# Antibody edits at a helical face of a YtzH-like protein

A tyrosine, set among mostly polar neighbours on a largely helical surface, was the most distinctive residue of the site studied on the YtzH-like protein from Scopulibacillus. The binder was an antibody Fv. All structures and binding effects described here were computed, not measured.

Target sequence: MAFLVLSHQHQMNLIRDIINSHQSDGTARLAEFEQLYRSANSLITQQQANHQLNQTLQSISSYSEQAMNLNTYDGHLQNNKNNFQGWLDTLQ

Starting design: VH: EVQLVQSGAEVKKPGSSVKVSCKASGYTNNNYWLHWVRQAPGQSLEWIGYIFTAFGNTDYNQKFKNRATLTVDNPTNTAYMELSSLRSEDTAFYYCVNTEFQISYWGQGTLVTVSS VL: DIQLTQSPSTLSASVGDRVTITCRASESVYYYEVNRLTWFQQKPGKAPKLLMYAASILHSGVPSRFSGSGSGTEFTLTISSLQPDDFATYYCQQRNFKSWSFGQGTKVEVK

Structure prediction before any mutation:
């Protein structure tokens, strides 16, 4: 119980930190997308998120998966920049 | 709400080409995967390839790589699948499929019949 | 290049029966913390309809009598009490980045 709760919160914090970095810096690395993808998928498959959070996690998972098929990320971040604040608001 | 509306049925002769359209609506941007899948009558589903519409990058099932071309016209939000050098074995329903995470939205299908 | 094999190919059942369909993958579909395995229902003349994704997550609006289990290479779809609307063909699908592949289908028909 305690380990699962800590893992959930750590995954949420990690997602929040990476999305904040993408929003503020406008740059990204493949490893960040891979970590977003792992963390979002882990939280989705645990099926503990409410409907709103789950929809946000699915969007972040898709955002990350899309980037993992690209060579450069500037355009991808630009295309998604209007999504970052809404995601962060849901992630609290 | 995402909707995919495909062009109508086609009857084609062997050796010709077909171009099936897939118009997307309900999207707010062009950041999505669009896959194409076919199903011959009475048979299973077969993956043709995908296009990532934001940048137009594609990948194909090796079986179709030399005959299939996937494109997108972002101003009209319409994707196209072109299959050349048609044979009778290409007779099938052709579907465009949008995915987000592992959820999929399917077009209604386009019957392509190849006969002489 | 992942091959999916479903069993059985055809299944005769009555309303109320428990139905189990299996899907076996030639290599693991567990990838980035998720089993990339999807189940579809298809009725004649219709596009496939999503039932489940990530092996076990029920899609919105799908009745709770449908359930999925498994991980890695072996997966099952279970219908706990078959209803008249459930006579259809069922497909499993894997979705890695590079390619999709589908099982050959399992037809569930009236006994």
């Amino acid at each position: 119980m305690a380990f699962l709760v800590l893992s959930h919160q750590h995954q949420m914090n990690l997602i929040r930190d990476i999305i904040n970095s993408h929003q503020s810096d406008g740059t990204a690395r493949l490893a960040e997308f891979e970590q977003l993808y792992r963390s979002a998928n882990s939280l989705i498959t645990q099926q503990q998120a409410n409907h709103q959070l789950n929809q946000t996690l699915q969007s972040i998972s898709s955002y990350s998966e899309q980037a993992m098929n690209l060579n450069t990320y500037d355009g991808h971040l630009q295309n998604n920049k209007n999504n970052f604040q809404g995601w962060l608001d849901t992630l609290q | 709400e995402v909707q995919l509306v495909q062009s109508g049925a086609e009857v084609k002769k062997p050796g010709s080409s077909v171009k099936v359209s897939c118009k997307a609506s309900g999207y707010t941007n062009n950041n999505y995967w669009l896959h194409w899948v076919r199903q011959a009558p009475g048979q299973s589903l077969e993956w043709i390839g995908y296009i990532f519409t934001a940048f137009g990058n594609t990948d194909y099932n090796q079986k179709f790589k030399n005959r299939a071309t996937l494109t997108v016209d972002n101003p009209t939000n319409t994707a196209y699948m072109e299959l050349s050098s048609l044979r009778s074995e290409d007779t099938a329903f052709y579907y465009c499929v949008n995915t987000e995470f592992q959820i999929s939205y399917w077009g209604q299908g386009t019957l392509v019949t190849v006969s002489s | 290049d992942i091959q999916l094999t479903q069993s059985p190919s055809t299944l005769s059942a009555s309303v109320g029966d428990r139905v189990t369909i299996t899907c076996r993958a030639s290599e693991s579909v567990y990838y980035y913390e998720v089993n990339r395995l999807t189940w579809f229902q298809q009725k004649p003349g219709k596009a496939p309809k999503l039932l489940m994704y990530a092996a076990s997550i029920l899609h919105s609006g799908v009745p709770s009598r449908f359930s999925g289990s498994g991980s890695g290479t072996e997966f099952t779809l279970t219908i706990s009490s078959l209803q008249p609307d459930d006579f259809a063909t069922y497909y499993c699908q894997q979705r890695n980045f590079k390619s999709w592949s589908f099982g050959q289908g399992t037809k569930v028909e009236v006994k």

Numbering runs sequentially along each chain rather than following an antibody scheme. Binder residues are marked VH or VL, and unmarked residues belong to the target.

In the starting model, CDR-L1 lay along the helix bearing that tyrosine, Tyr37, while CDR-H3 reached Ile44, Gln58 and Ser61. CDR-H1 and CDR-H2 covered the region around Gln66 and Leu70. Each step was made on the running best and compared with it.

## The VL framework and CDR-H3

In step 1, the framework edit VL Tyr53→Ser was predicted to be strongly deleterious. The tyrosine had hydrogen-bonded to target Gln58, and with serine the complex could not be modelled reliably. Serine keeps a hydroxyl but holds it much closer to the backbone, so the loss of the ring's reach and bulk was a likely cause. The starting design was retained.

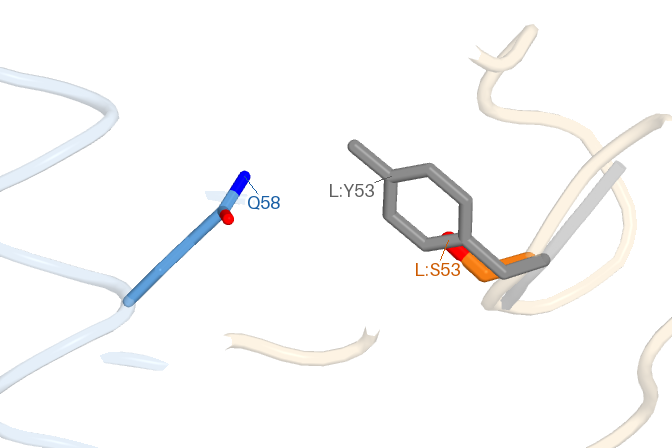
VL Tyr53→Ser beside target Gln58, with the old side chain in gray, the new one in orange and the target in blue. Each close-up shows one of several predicted models, with close polar atoms joined by dashes; only those that persist from model to model count as bonds in the text.

Step 2 introduced VH Thr99→Ser in CDR-H3, and computed binding went up. Neither side chain made steady contact with the target, and the neighbouring VH Glu100 lost its hydrogen bond to Ser59, so the contacts did not explain the gain. Removing the methyl branch may have let the loop settle differently. The edit entered the running best.

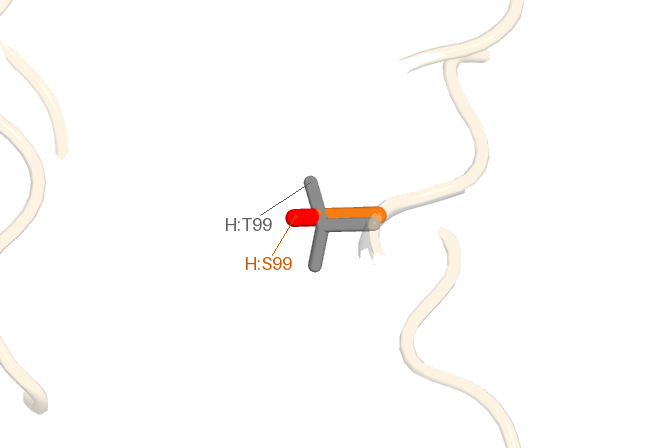
VH Thr99→Ser, with no target residue near enough to be drawn.

## CDR-L1 and the surrounding loops

In step 3, VL Val34→Leu in CDR-L1 was predicted to be beneficial and was carried forward. Valine had packed against Asn41 and Thr45. Leucine kept only Asn41, but the adjacent VL Glu33 now packed against that residue too. The longer side chain, branched farther from the backbone, may have seated the loop better on this helix.

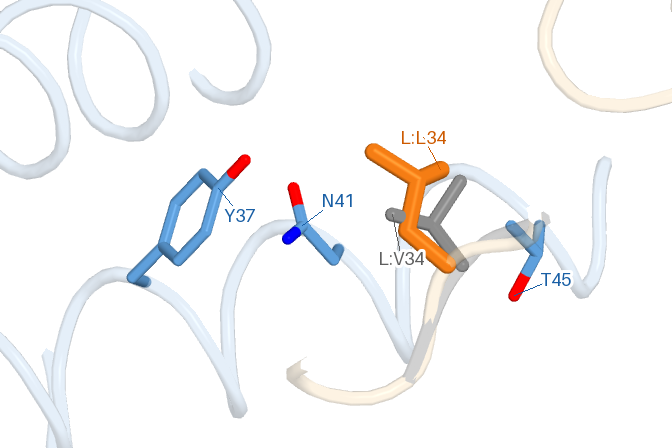
VL Val34→Leu near target Tyr37, Asn41 and Thr45.

Step 4 combined VH Trp33→Gln, VH Phe101→Arg, VL Glu33→Leu and VL Ile57→Gly. Computed binding fell sharply, and the set was dropped. No dependable pose emerged. Previously, VH Trp33 in CDR-H1 had covered Gln66 and Asn69, and VH Phe101 in CDR-H3 had rested on Ile44, Gln58 and Ser61. VL Glu33 had lain against Arg38, Asn41 and Ser42, and VL Ile57 in CDR-L2 against Gln47. Placing a charge beside Ile44, or removing an acid from beside Arg38, could each have been costly, but the edits could not be separated.

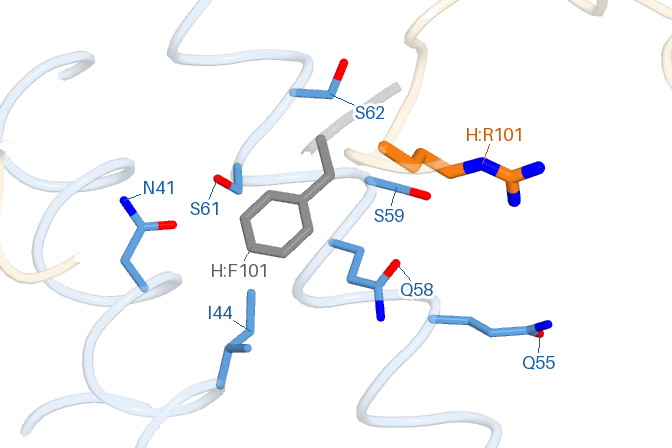
VH Phe101→Arg among target residues including Ile44, Gln58, Ser61 and Ser62.

Step 5 made VH Tyr32→Phe, VH Asn57→Gly, VH Gln102→Phe and VL Ser56→Thr, a set predicted to be deleterious and not retained. All lay at the margins of the interface. VH position 32 still grazed Gln66, and VL position 56 still grazed Gln47. VH Gly57 lost the asparagine's faint contact with Asn69 and Leu70, and VH Phe102 lost the glutamine's with Tyr37 and Glu65. Elsewhere, VH Asn31 gained a hydrogen bond and packing at Asn79, while the VH Phe101 backbone lost its bond to Ser62. These small changes pointed to no single cause.

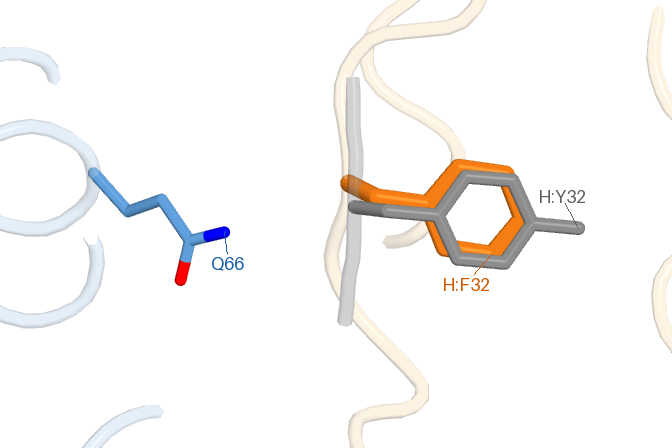
VH Tyr32→Phe next to target Gln66.

## CDR-H3 and the aromatic contacts

For step 6, VH Glu100→Gln was predicted to be neutral, leaving the running best unchanged. Acid and amide alike only brushed Ser62, although VH Trp33 lost its packing on Asn69. The negative charge apparently contributed little here.

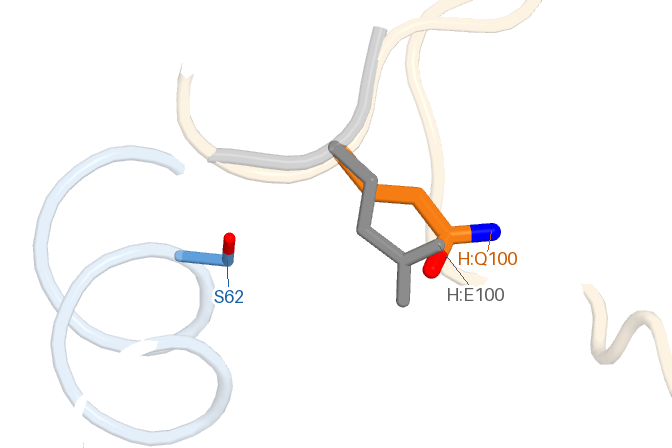
VH Glu100→Gln next to target Ser62.

Step 7 brought together VH Tyr32→Ile, VH Glu100→Asp, VL Tyr32→His and VL Leu34→Met. Computed binding went down steeply, and the design was set aside. It yielded no reliable pose. The VH residues had only skimmed Gln66 and Ser62, and VL Leu34 had packed on Asn41. VL Tyr32 had been far more engaged, lying against Glu34, Tyr37, Arg38 and Met68, with a hydrogen bond to Glu34 and another from its backbone to Asn41. A smaller, more polar histidine was therefore a plausible cause, though it was not tested alone.

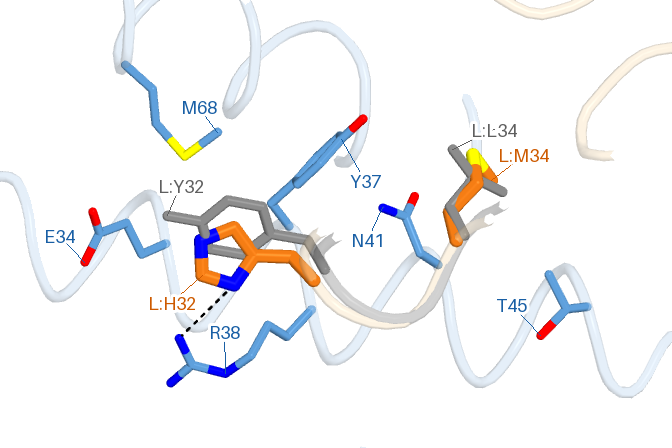
VL Tyr32→His and VL Leu34→Met near target Glu34, Tyr37, Arg38, Asn41, Thr45 and Met68.

In step 8, VH Trp33→Tyr, VH Phe55→Thr, VH Phe101→Asn and VL Ile57→Leu were together predicted to be strongly deleterious, and none was kept. VH Tyr33 replaced packing on Gln66 and Asn69 with a hydrogen bond to Asn69, and VL Leu57 reached Ile44 as well as Gln47. In CDR-H2, however, VH Thr55 only grazed Leu70, where phenylalanine had covered Leu70, Gly75 and His76. VH Asn101 kept Gln58 but lost Ile44, Ser61 and the backbone bond to Ser62. Small polar side chains probably could not replace the broad nonpolar faces of the rings.

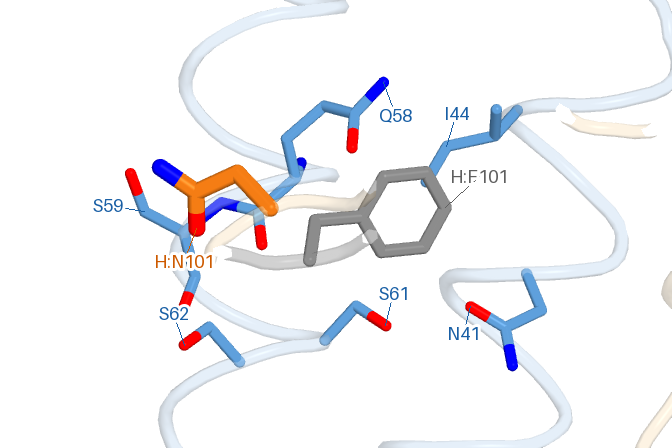
VH Phe101→Asn among target residues including Ile44, Gln58, Ser61 and Ser62.

## The contacts at Tyr37 and Asn69, and CDR-L2

Step 9 combined VH Trp33→Leu, VH Glu100→Gln, VL Tyr31→Gly and VL Arg36→Phe. Computed binding went up, and the whole set passed into the running best. VH Leu33 made only slight contact with Asn69, but VH Tyr50 in CDR-H2 now packed against and hydrogen-bonded to it, and VH Phe52 gained packing on Leu70. The smaller leucine may have made room for this. In CDR-L1, VL Phe36 gave up arginine's hydrogen bond to Tyr37 but kept the packing, a natural role for an aromatic ring.

VL position 31 had no steady contact before or after, and VH Gln100 still only brushed Ser62. Backbone hydrogen bonds from VH Asn31 to Gln66 and from VH Phe101 to Ser62 were lost. The glutamine edit had been neutral alone, and no individual edit could be credited.

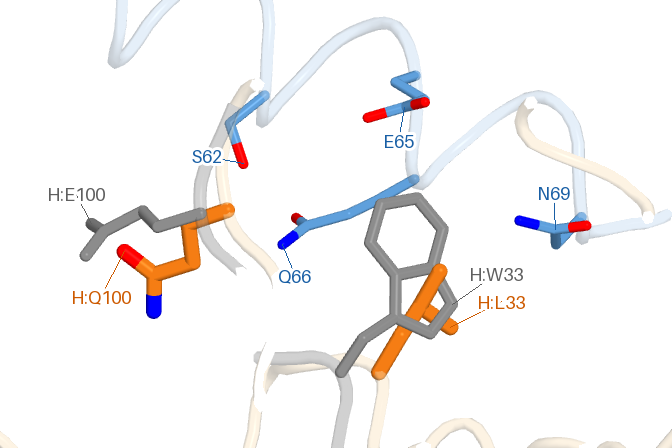
VH Trp33→Leu and VH Glu100→Gln near target Ser62, Glu65, Gln66 and Asn69.

In step 10, VL Ile57→Thr was predicted to be deleterious, so isoleucine stayed. It had lightly touched Ile44 and Gln47, whereas threonine made no steady contact. The hydrogen bond from VL Tyr53 to Gln58 also disappeared. Even a light nonpolar contact may thus have helped position this part of VL.

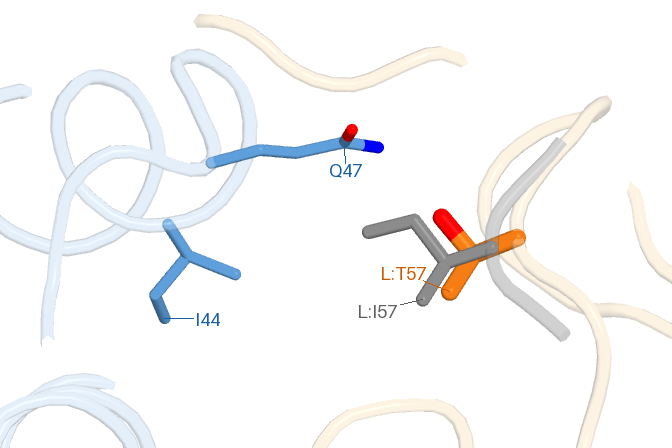
VL Ile57→Thr near target Ile44 and Gln47.

Step 11 made VH Tyr50→Thr, VH Phe55→Gln, VL Leu34→Thr and VL Phe97→Trp. Computed binding declined, and the edits were discarded. VH Thr50 lost hold of Asn69. VH Gln55 stayed on Leu70 and formed hydrogen bonds to Thr72, but left Gly75 and His76. VL Thr34 still packed on Asn41. In CDR-L3, VL Trp97 kept Met68 but lost Glu65 and a backbone bond to Asn69. Elsewhere, VH Phe52 moved from Leu70 to Asn69, and VL Tyr32 lost its bond to Glu34. The new polar contacts, and some added packing on Asn41 and Ile44, apparently did not offset these losses.

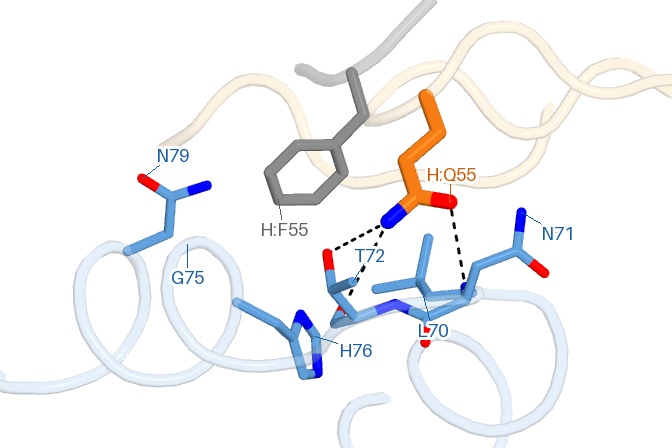
VH Phe55→Gln near target residues including Leu70, Thr72, Gly75 and His76.

## CDR-H1, CDR-H3 and the VL loops

In step 12, VH Leu33→Ile, VH Phe101→Met, VL Tyr32→Phe and VL Leu34→Phe were jointly predicted to be strongly deleterious and were not adopted. VL Phe32 preserved the tyrosine's packing but, lacking a hydroxyl, could not bond to Glu34. Its backbone bond to Asn41 also went, although VL Phe34 still packed there. VH Met101 left Gln58 and Ser61 to lie on Asn41 and Ile44, and VH Ile33 settled on Glu65 and Gln66. The Fv shifted, gaining hydrogen bonds through CDR-H1 while VH Tyr50 lost Asn69 and VH Phe55 lost Leu70. This looked like a poor exchange, although the edit that drove it was unknown.

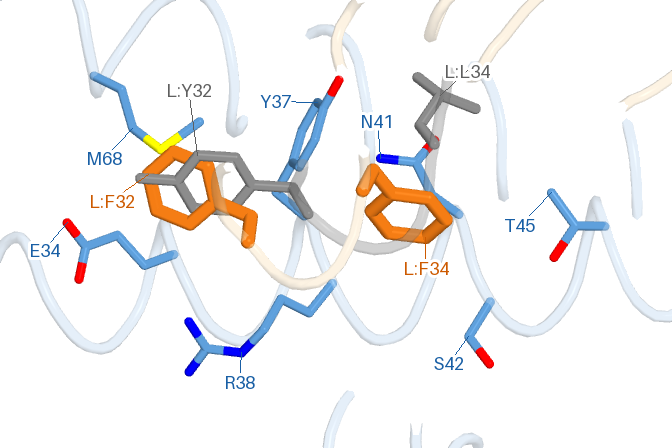
VL Tyr32→Phe and VL Leu34→Phe near target residues including Glu34, Tyr37, Arg38, Asn41 and Met68.

With VH Phe101→Ile alone in step 13, computed binding went down, and phenylalanine was retained. The ring had packed on Ile44, Gln58 and Ser61, whereas isoleucine only grazed Tyr37, Asn41, Gln58 and Ser61. New contacts from VH Asn31 to Gln66, VH Leu33 to Asn69 and VH Gln102 to Gln58 did not compensate. Hydrophobicity alone seemed insufficient, and the ring's length and flat shape probably mattered.

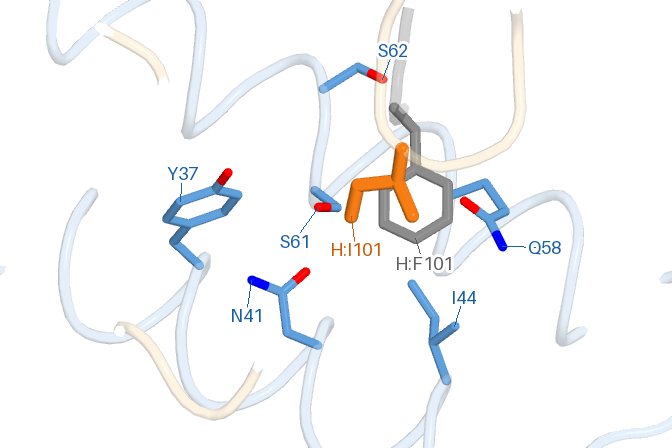
VH Phe101→Ile among target Tyr37, Asn41, Ile44, Gln58, Ser61 and Ser62.

Step 14, VH Leu33→Phe, was predicted to be neutral, and the running best kept leucine. The ring packed on Glu65, Gln66 and Asn69, where leucine had only skimmed Asn69, and the backbone bonds lost in step 9 returned. However, VH Tyr50 lost its packing on Asn69, and VH Asn57 lost a hydrogen bond to that residue's backbone. Gains in one loop appeared to be paid for in another.

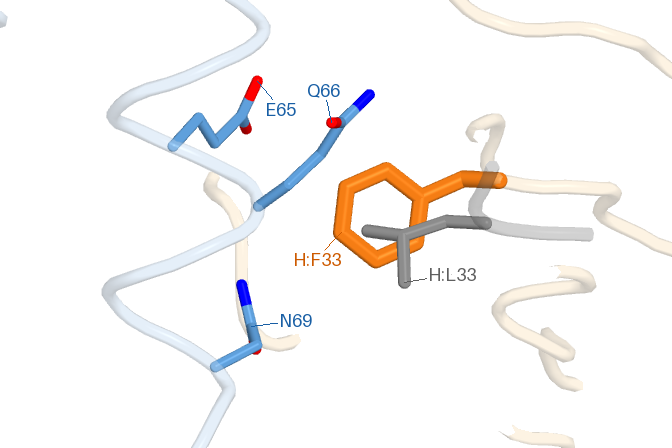
VH Leu33→Phe near target Glu65, Gln66 and Asn69.

Step 15 combined VL Tyr32→Arg, VL Leu34→Phe, VL Ile57→Tyr and VL Phe97→Asn. Computed binding dropped sharply, and the set was rejected. VL Arg32 kept Tyr37 and Met68 but lost Glu34, Arg38 and the backbone bond to Asn41. Its positive charge may have been unwelcome near Arg38. VL Phe34 packed on Asn41 and Thr45, VL Tyr57 met Thr45 instead of Ile44 and Gln47, and VL Asn97 made no steady contact. The Fv again shifted, with CDR-H1 gaining contacts at Gln66, Asn80 and Asn83 while VH Tyr50 left Asn69 and VH Phe52 left Leu70. The edits' separate effects were unresolved.

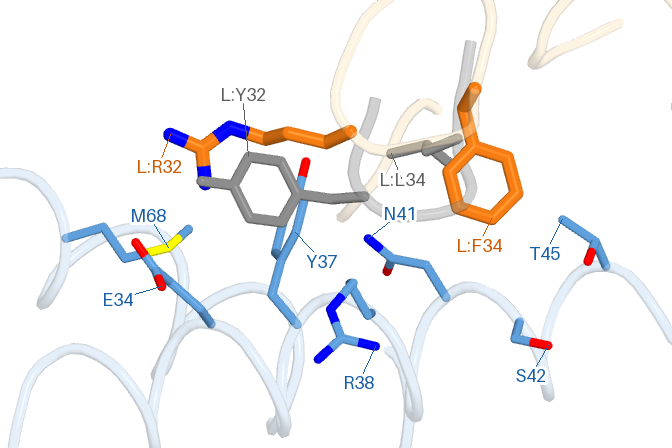
VL Tyr32→Arg and VL Leu34→Phe near target residues including Glu34, Tyr37, Arg38, Asn41, Thr45 and Met68.

## The interface as a whole

The best design overall came from step 9. It carried VH Trp33→Leu, VH Thr99→Ser, VH Glu100→Gln, VL Tyr31→Gly, VL Val34→Leu and VL Arg36→Phe. Its interface was modelled with confidence, and its predicted binding was far better than that of the starting design.

Final design: VH: EVQLVQSGAEVKKPGSSVKVSCKASGYTNNNYLLHWVRQAPGQSLEWIGYIFTAFGNTDYNQKFKNRATLTVDNPTNTAYMELSSLRSEDTAFYYCVNSQFQISYWGQGTLVTVSS VL: DIQLTQSPSTLSASVGDRVTITCRASESVYGYELNFLTWFQQKPGKAPKLLMYAASILHSGVPSRFSGSGSGTEFTLTISSLQPDDFATYYCQQRNFKSWSFGQGTKVEVK

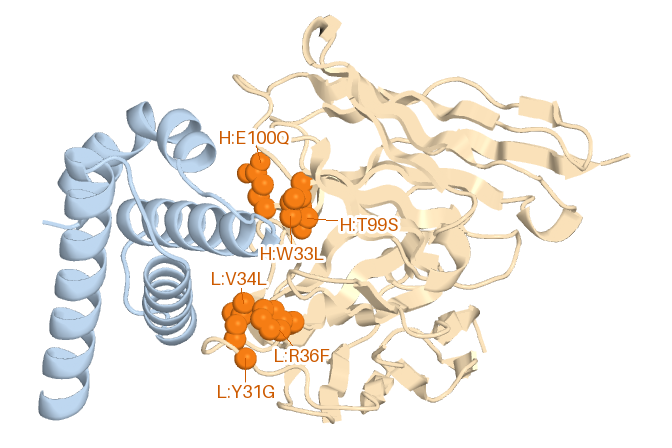
The final complex, with the target in pale blue, the binder in pale orange and side chains that differ from the start as orange spheres.

The predictions favored aromatic side chains spread across this mostly polar face. Single edits supported a tyrosine at VL 53 to reach Gln58 and a phenylalanine at VH 101 to cover Ile44, Gln58 and Ser61. They also favored isoleucine over threonine at VL 57, leucine over valine at VL 34 and serine over threonine at VH 99.

The modelled contacts and combined edits suggested, less directly, keeping VL Tyr32 between Glu34 and Met68, VL Phe36 on Tyr37, VL Phe97 on Glu65 and Met68, and VL Glu33 beside Arg38. In CDR-H2, they pointed to VH Tyr50 on Asn69, with VH Phe52 and VH Phe55 around Leu70. There was some latitude at VH 33, for leucine or phenylalanine, and at VH 100, for glutamate or glutamine. The predictions argued against replacing several well-packed rings with small or polar side chains, and against gaining hydrogen bonds in CDR-H1 at the cost of CDR-H2's hold on Asn69 and Leu70.